What a binder needs to hold the AbiEi antitoxin C-terminal domain

Let us begin with two chains. The target is an AbiEi antitoxin C-terminal domain-containing protein from Microbacterium, possibly one domain of a longer protein: MVSPFLYFPGERLSLSELTAACLDGLLTPIGEGFMPADAVETAWMRARSLAPLASDRWAVVRVSAAWVHGAIASEPVRHHLQRASAVRVRPVRAAGVVVHDVRIPPGDVVTIAGIRVTTPERTLVDLARSLDADDLADALRWARAAPDVRDDARAWLARHPRFPYGRRADDVLAGVRTR
The binder is a minibinder of 66 residues, and this is the version we start from: GPDEFFAELERNMSRLSDNEMYDKLEAFVLREIERAGGPKLSFREPLEIARKYLRRFFKVLAKKRQ

Computed backbone of the complex, before any changes:
């Protein structure tokens, strides 16, 4: 479904026309598209902006989901997708995406603007278990700023004791003081 | 109409998530664009309709956060 709030290259306007609209102060880039320049960037708008990447078979995950939720101010250079379909599908070949082929359970996603995105708590779990130092720093910053999400992430880990790198994630989250 | 839509949105804003409110706004704005001419409209006309209702919507979100 075409959104009235987002413009993607090649749908109604070419990339050149969208760029000109940006120079005129009408639009501003977000995700894979463009939104009105005077619109407030919200989780809904960030999620909707990823529609060309995140079909019915994929969920937005990890650092990309953290950005959607507003836990990270800067949009990731590469968006992360994980298979939401029970049926294995060929990976998305779009340049600039990272594909995770392990199926994401339905209970670990929410739908925002028609886009599957990992829940805040599962997103925080994924950052806290990451070997990437920037992901870990983001996890710590988020957990400090949002004690409810930290607690939900720890509860999630307690319900999934064999989750890969889950003990490491819980140790990281346990070390963050709640207020 | 528009006034009825936003009055209803404000009445329900404490029980709806921001994302649910946004979904309702999208549906409303699509109907307003269709009413105004749909495919007959130029590029600027749907954009201006969307901008108009987004500005009203952000005022509702601002009230909700207060």
């Amino acid at each position: 479904m075409v959104s009235p709030f987002l413009y993607f290259p090649g749908e109604r306007l070419s990339l050149s026309e969208l760029t000109a609209a940006c120079l005129d102060g009408l639009l501003t880039p977000i995700g894979e598209g463009f939104m009105p320049a005077d619109a407030v960037e919200t989780a809904w708008m960030r999620a909707r902006s990823l529609a060309p990447l995140a079909s019915d078979r994929w969920a937005v995950v990890r650092v990309s989901a953290a950005w959607v939720h507003g836990a990270i101010a800067s949009e990731p250079v590469r968006h992360h997708l994980q298979r939401a379909s029970a049926v294995r599908v060929r990976p998305v070949r779009a340049a600039g995406v990272v594909v995770h082929d392990v199926r994401i359970p339905p209970g670990d996603v929410v739908t925002i603007a028609g886009i599957r995105v990992t829940t805040p708590e599962r997103t925080l779990v994924d950052l806290a278990r990451s070997l990437d130092a920037d992901d870990l720093a983001d996890a710590l910053r988020w957990a400090r700023a949002a004690p409810d999400v930290r607690d939900d992430a720890r509860a999630w880990l307690a319900r999934h004791p064999r989750f890969p790198y889950g003990r490491r994630a819980d140790d990281v989250l346990a070390g963050v003081r709640t207020r | 109409g528009p006034d009825e839509f936003f009055a209803e949105l404000e009445r329900n804003m404490s029980r709806l998530s921001d994302n649910e409110m946004y979904d309702k706004l999208e549906a409303f704005v699509l109907r307003e664009i269709e009413r105004a001419g749909g495919p007959k409209l130029s590029f600027r006309e749907p954009l201006e309709i969307a901008r108009k209702y987004l500005r009203r919507f952000f005022k509702v979100l601002a009230k909700k956060r207060q």

AbiEi proteins are the antitoxin halves of bacterial toxin-antitoxin systems. Every structure and every outcome here is computed by a model; none of it has been measured.

Now the site. The binder lays two helices, its second and third, against the target. The target answers with a loop near its start (M1 to F5, then Y7), strand residues L27, P36 and I112, a stretch around D38 to T42, and a helix carrying A43, W44, M45 and R48. Much of this is greasy, with two charges to remember: acidic D38 and basic R48. In the starting model, binder L25, V29, A50 and L54 lie against F5, while F43 and L47 cover Y7. Binder R51 and R55 pair with D38, and E26 pairs with R48. We take one step at a time, always testing against the current lead, which at first is the starting design.

Q: How does the variant with R to Y at position 51 compare with the current lead in its predicted affinity for the target?
A: It is predicted to fall far short, so the lead stays put. R51, on the third helix, rests against target P36 and forms a salt bridge with D38. Y51 still reaches both and hydrogen-bonds to D38, but it has no positive charge to offer. Losing that charge pairing is a likely reason for the drop.

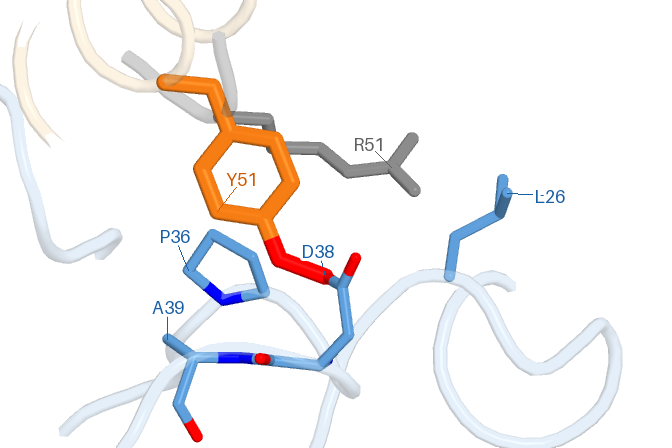
R to Y at position 51, with the old side chain gray, the new one orange and target residues L26, P36, D38 and A39 blue. In every panel, a dashed line is a polar contact in that particular model; only those that persist from model to model count as bonds in the text.

Q: Is the swap L to K at position 54 worth synthesizing if the goal is tighter predicted binding?
A: No, it is predicted to bind worse, and the lead is unchanged. L54 sits on the third helix against target F5. K54 still touches F5, but a charged side chain is probably a poorer partner for an aromatic ring in a greasy patch. In the same model, binder R55 also loses its salt bridge with D38.

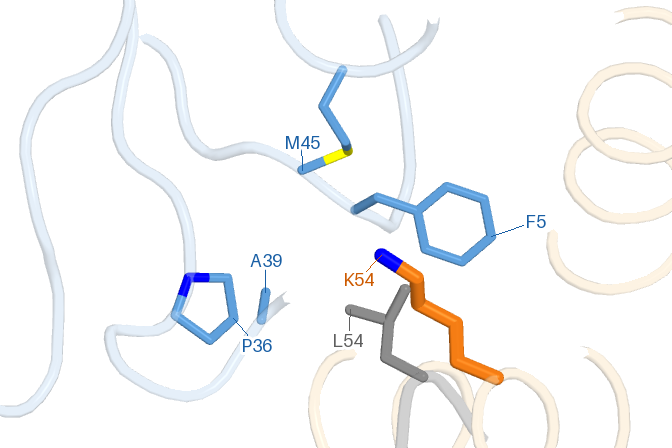
L to K at position 54, shown with target residues F5, P36, A39 and M45.

Q: Does L to A at position 25 tend to improve or spoil predicted binding to the target?
A: It is predicted to spoil it badly, and we keep the lead we had. L25, on the second helix, also leans on F5. A25 still meets that ring, but with much less side chain, so lost greasy contact is a plausible cause. Nearby, binder D23 loses its hydrogen bond to W44 and E26 its salt bridge with R48, while new hydrogen bonds from N19 and Y22 do not make up the difference.

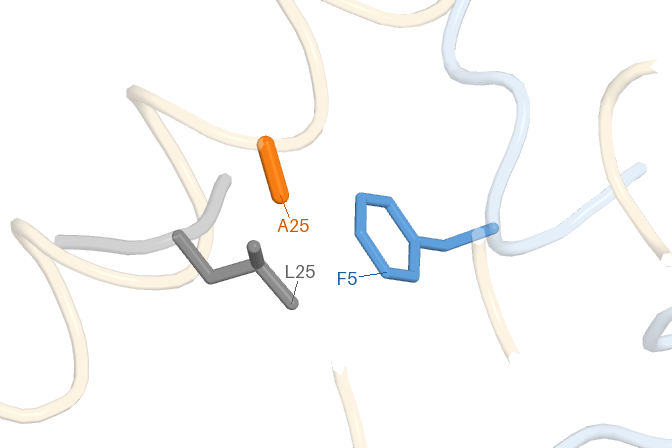
L to A at position 25, shown with target residue F5.

Q: After L to K at position 30, is the binder expected to attach to the target better than before?
A: Yes, it is predicted to attach better, and K30 is carried forward in the current lead. L30 is on the second helix, beside target P4. K30 keeps that contact, yet it brings a positive charge close to R48, which is positive too. On paper that should not help, so the contacts do not explain the gain.

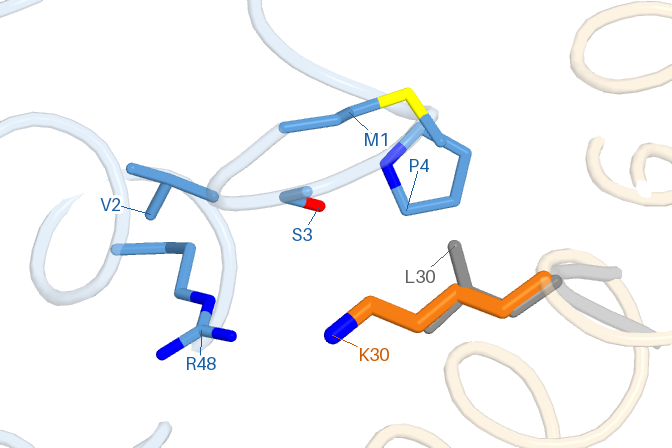
L to K at position 30, shown with target residues M1, V2, S3, P4 and R48.

Q: How does the variant with N to D at position 19 compare with the current lead in predicted affinity?
A: It is predicted to fall short, so the lead, with K30, stands. N19 is on the second helix, in light contact with target A43, W44 and I112. D19 keeps only a faint touch on W44 and I112. A negative charge beside such greasy neighbors, with no positive partner in the model, may be the cost. A new hydrogen bond from the backbone of binder L41 to target R12 does not rescue it.

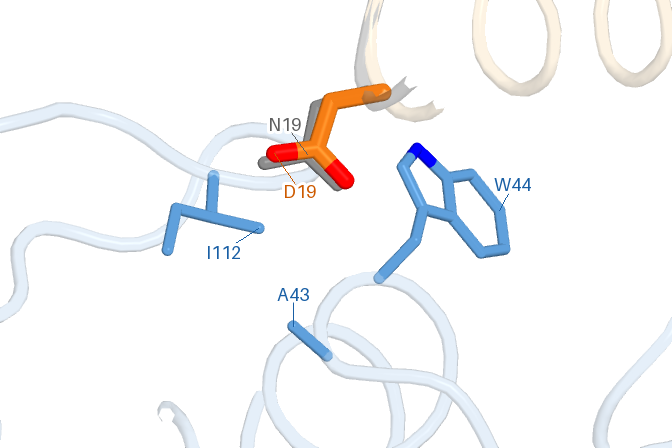
N to D at position 19, shown with target residues A43, W44 and I112.

Q: Is Y to Q at position 22 worth synthesizing if we want binding that is predicted to be tighter?
A: Yes, it is likely worth it: the prediction is better, and Q22 joins K30 in the current lead. Y22, on the second helix, spreads over target F5, T42, W44 and M45. Q22 gives up F5 and M45, keeps W44, and gains a hydrogen bond to T42. Perhaps a smaller polar side chain simply suits this spot better. Binder L54 now also reaches M45.

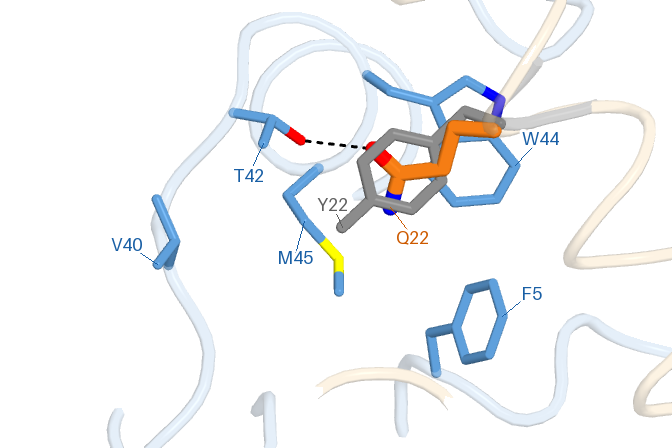
Y to Q at position 22, shown with target residues F5, V40, T42, W44 and M45.

Q: Does I to L at position 33 tend to improve or spoil predicted binding?
A: It seems to do neither; the prediction is about the same, and the lead is kept. I33 lies further along the second helix and only grazes target P4. L33 does likewise. The two side chains are equally greasy and the same size, so little change is no surprise.

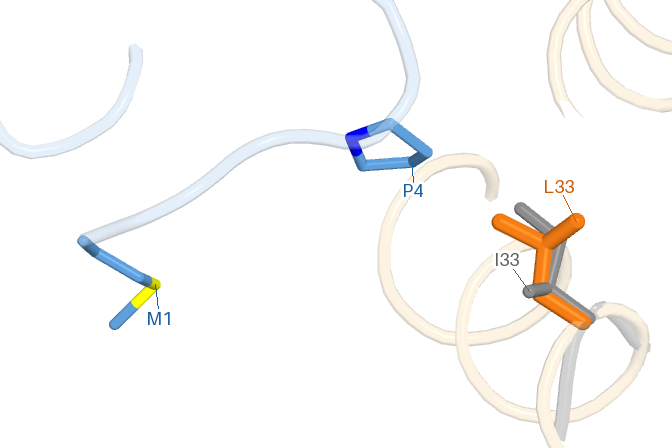
I to L at position 33, shown with target residues M1 and P4.

Q: After D to M at position 23, is the binder expected to attach better than before?
A: No, it is predicted to attach less well, and the lead does not move. D23, on the second helix, hydrogen-bonds to target W44. M23 cannot do that through its side chain and settles against A113 instead. The lost hydrogen bond is the likely price.

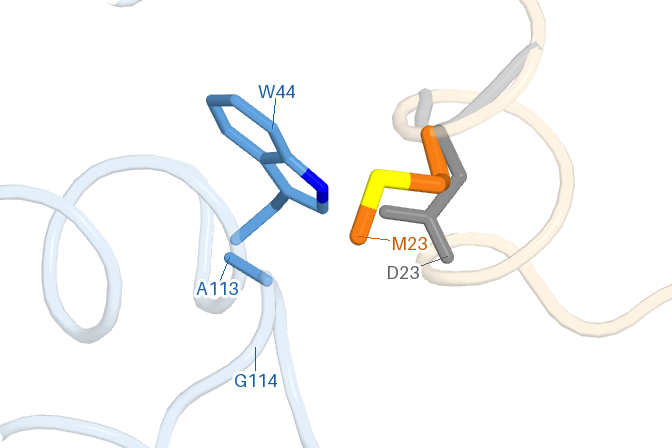
D to M at position 23, shown with target residues W44, A113 and G114.

Q: Stay at that position. How does D to F at position 23 compare with the current lead?
A: It is predicted to fall far short, so D23 remains. F23 also loses the hydrogen bond to W44, and despite being aromatic it makes only slight contact with that residue. The salt bridge between binder E26 and target R48 disappears as well, which may add to the damage.

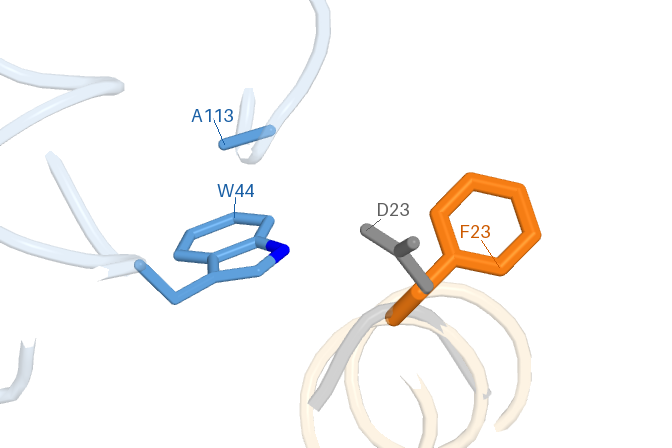
D to F at position 23, shown with target residues W44 and A113.

Q: And D to W at position 23, is that worth synthesizing?
A: No, it is predicted to bind far worse, and the lead holds. W23 does lie against both W44 and A113, and binder N19 gains a hydrogen bond to the backbone of A113. Yet the D23 hydrogen bond to W44 is gone, as is the E26 salt bridge with R48. More surface contact, it seems, does not replace the polar link.

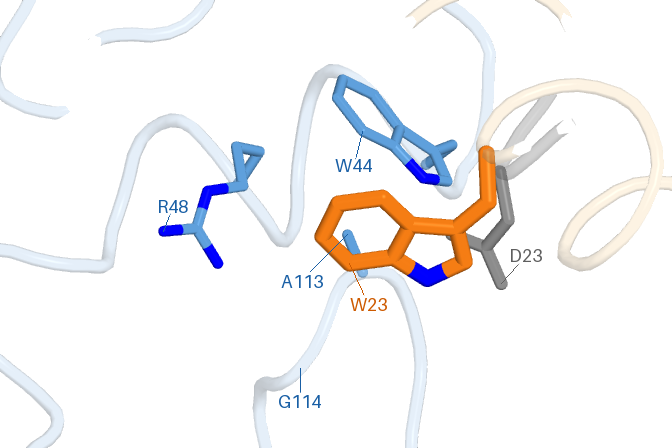
D to W at position 23, shown with target residues W44, R48, A113 and G114.

Q: Back to an earlier position. Does K to F at position 30 improve or spoil predicted binding?
A: It seems to do neither; the prediction is about level, and K30 stays. K30 lies against target M1 and P4, near R48. F30 covers M1 and P4 and adds S3, while removing the like charge. Since both side chains do about equally well, a positive charge does not look essential here.

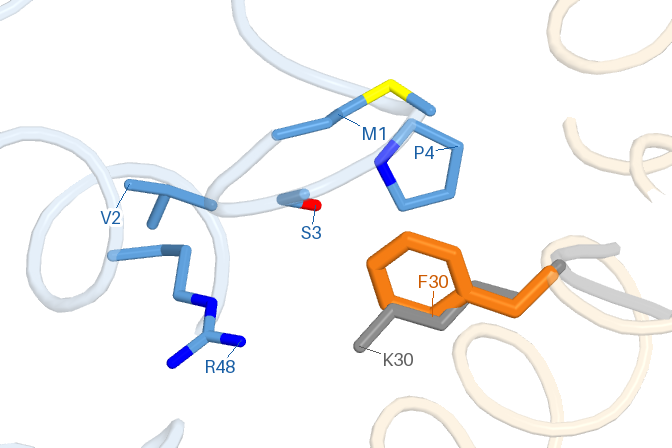
K to F at position 30, shown with target residues M1, V2, S3, P4 and R48.

Q: After F to Y at position 58, is the binder expected to attach better than before?
A: No, about as before, by prediction, so F58 is retained. F58, on the third helix, sits against target A39 and V40. Y58 does the same and adds a hydrogen bond to the backbone of V40. Elsewhere, binder L54 loses its contact with M45, which may offset that gain.

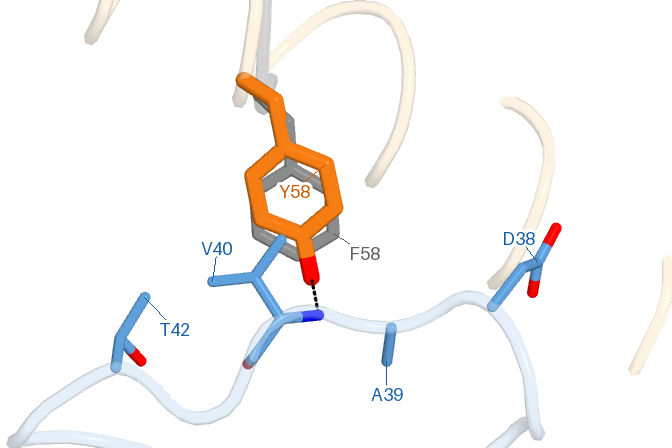
F to Y at position 58, shown with target residues D38, A39, V40 and T42.

Q: How does E to D at position 34 compare with the current lead?
A: It is predicted to match it closely, and the lead is unchanged. E34 is on the second helix but has no lasting contact with the target, and neither does D34. The charge is also the same, so there is little here for the target to notice.

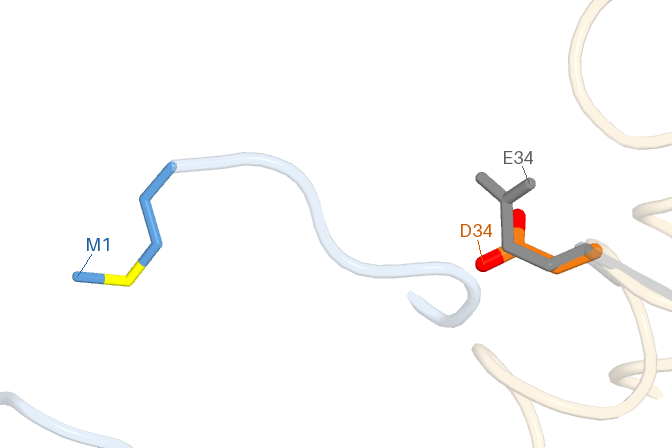
E to D at position 34, shown with target residue M1.

Q: Is L to T at position 47 worth synthesizing if the aim is a tighter predicted fit to the target?
A: No, it is predicted to bind worse, and L47 stays. On the third helix, L47 covers target Y7, L27 and P36. T47 keeps Y7, now with a hydrogen bond, but loses L27 and P36. A smaller, more polar side chain probably covers this greasy patch less well.

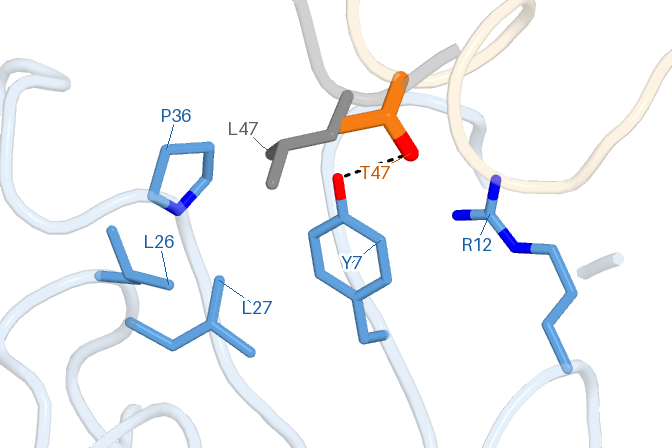
L to T at position 47, shown with target residues Y7, R12, L26, L27 and P36.

Q: Does A to K at position 50 improve or spoil predicted binding?
A: It is predicted to spoil it badly, so A50 remains. A50 is a small residue on the third helix, resting against target F5. K50 touches P4, F5 and Y7 and hydrogen-bonds to Y7 and to the backbone of P4, yet the result is far worse. A long charged side chain may be too bulky for a place that suits alanine; binder R51 also loses its contact with P36.

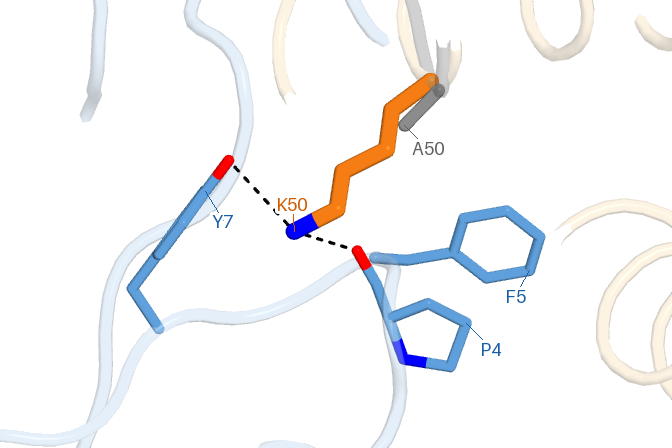
A to K at position 50, shown with target residues P4, F5 and Y7.

So the best design overall is the start plus two swaps, L to K at position 30 and Y to Q at position 22, and it is predicted to bind far better than the start: GPDEFFAELERNMSRLSDNEMQDKLEAFVKREIERAGGPKLSFREPLEIARKYLRRFFKVLAKKRQ

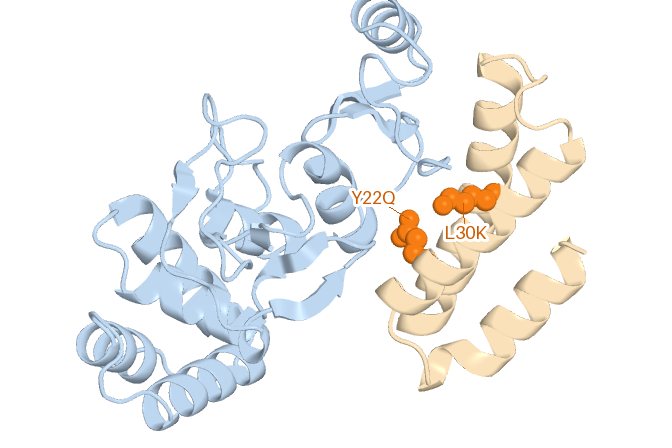
The whole final complex, target pale blue and binder pale orange, with the side chains that differ from the start as orange spheres.

What, then, does this target want from a binder? The predictions favor greasy side chains facing its greasy surface: leucine at 25 and 54 against F5, and leucine at 47 against Y7, L27 and P36. They favor a small residue, alanine, at 50, where lysine fares far worse even with extra contacts. They favor arginine at 51, where a positive charge can meet D38, and aspartate at 23, where methionine, phenylalanine and tryptophan all lose the hydrogen bond to W44 and all do worse. At 19, asparagine is preferred to its charged cousin.

At 22, glutamine is favored over tyrosine, perhaps for its hydrogen bond to T42. At 30, lysine beats leucine and phenylalanine roughly equals lysine, for reasons the contacts leave open. Positions 33, 34 and 58 accept the close relatives tried there. What to avoid, by these predictions, is trimming or charging the greasy contacts at 25, 47 and 54, giving up the polar links to W44 and D38, and assuming that more contacts must mean tighter predicted binding.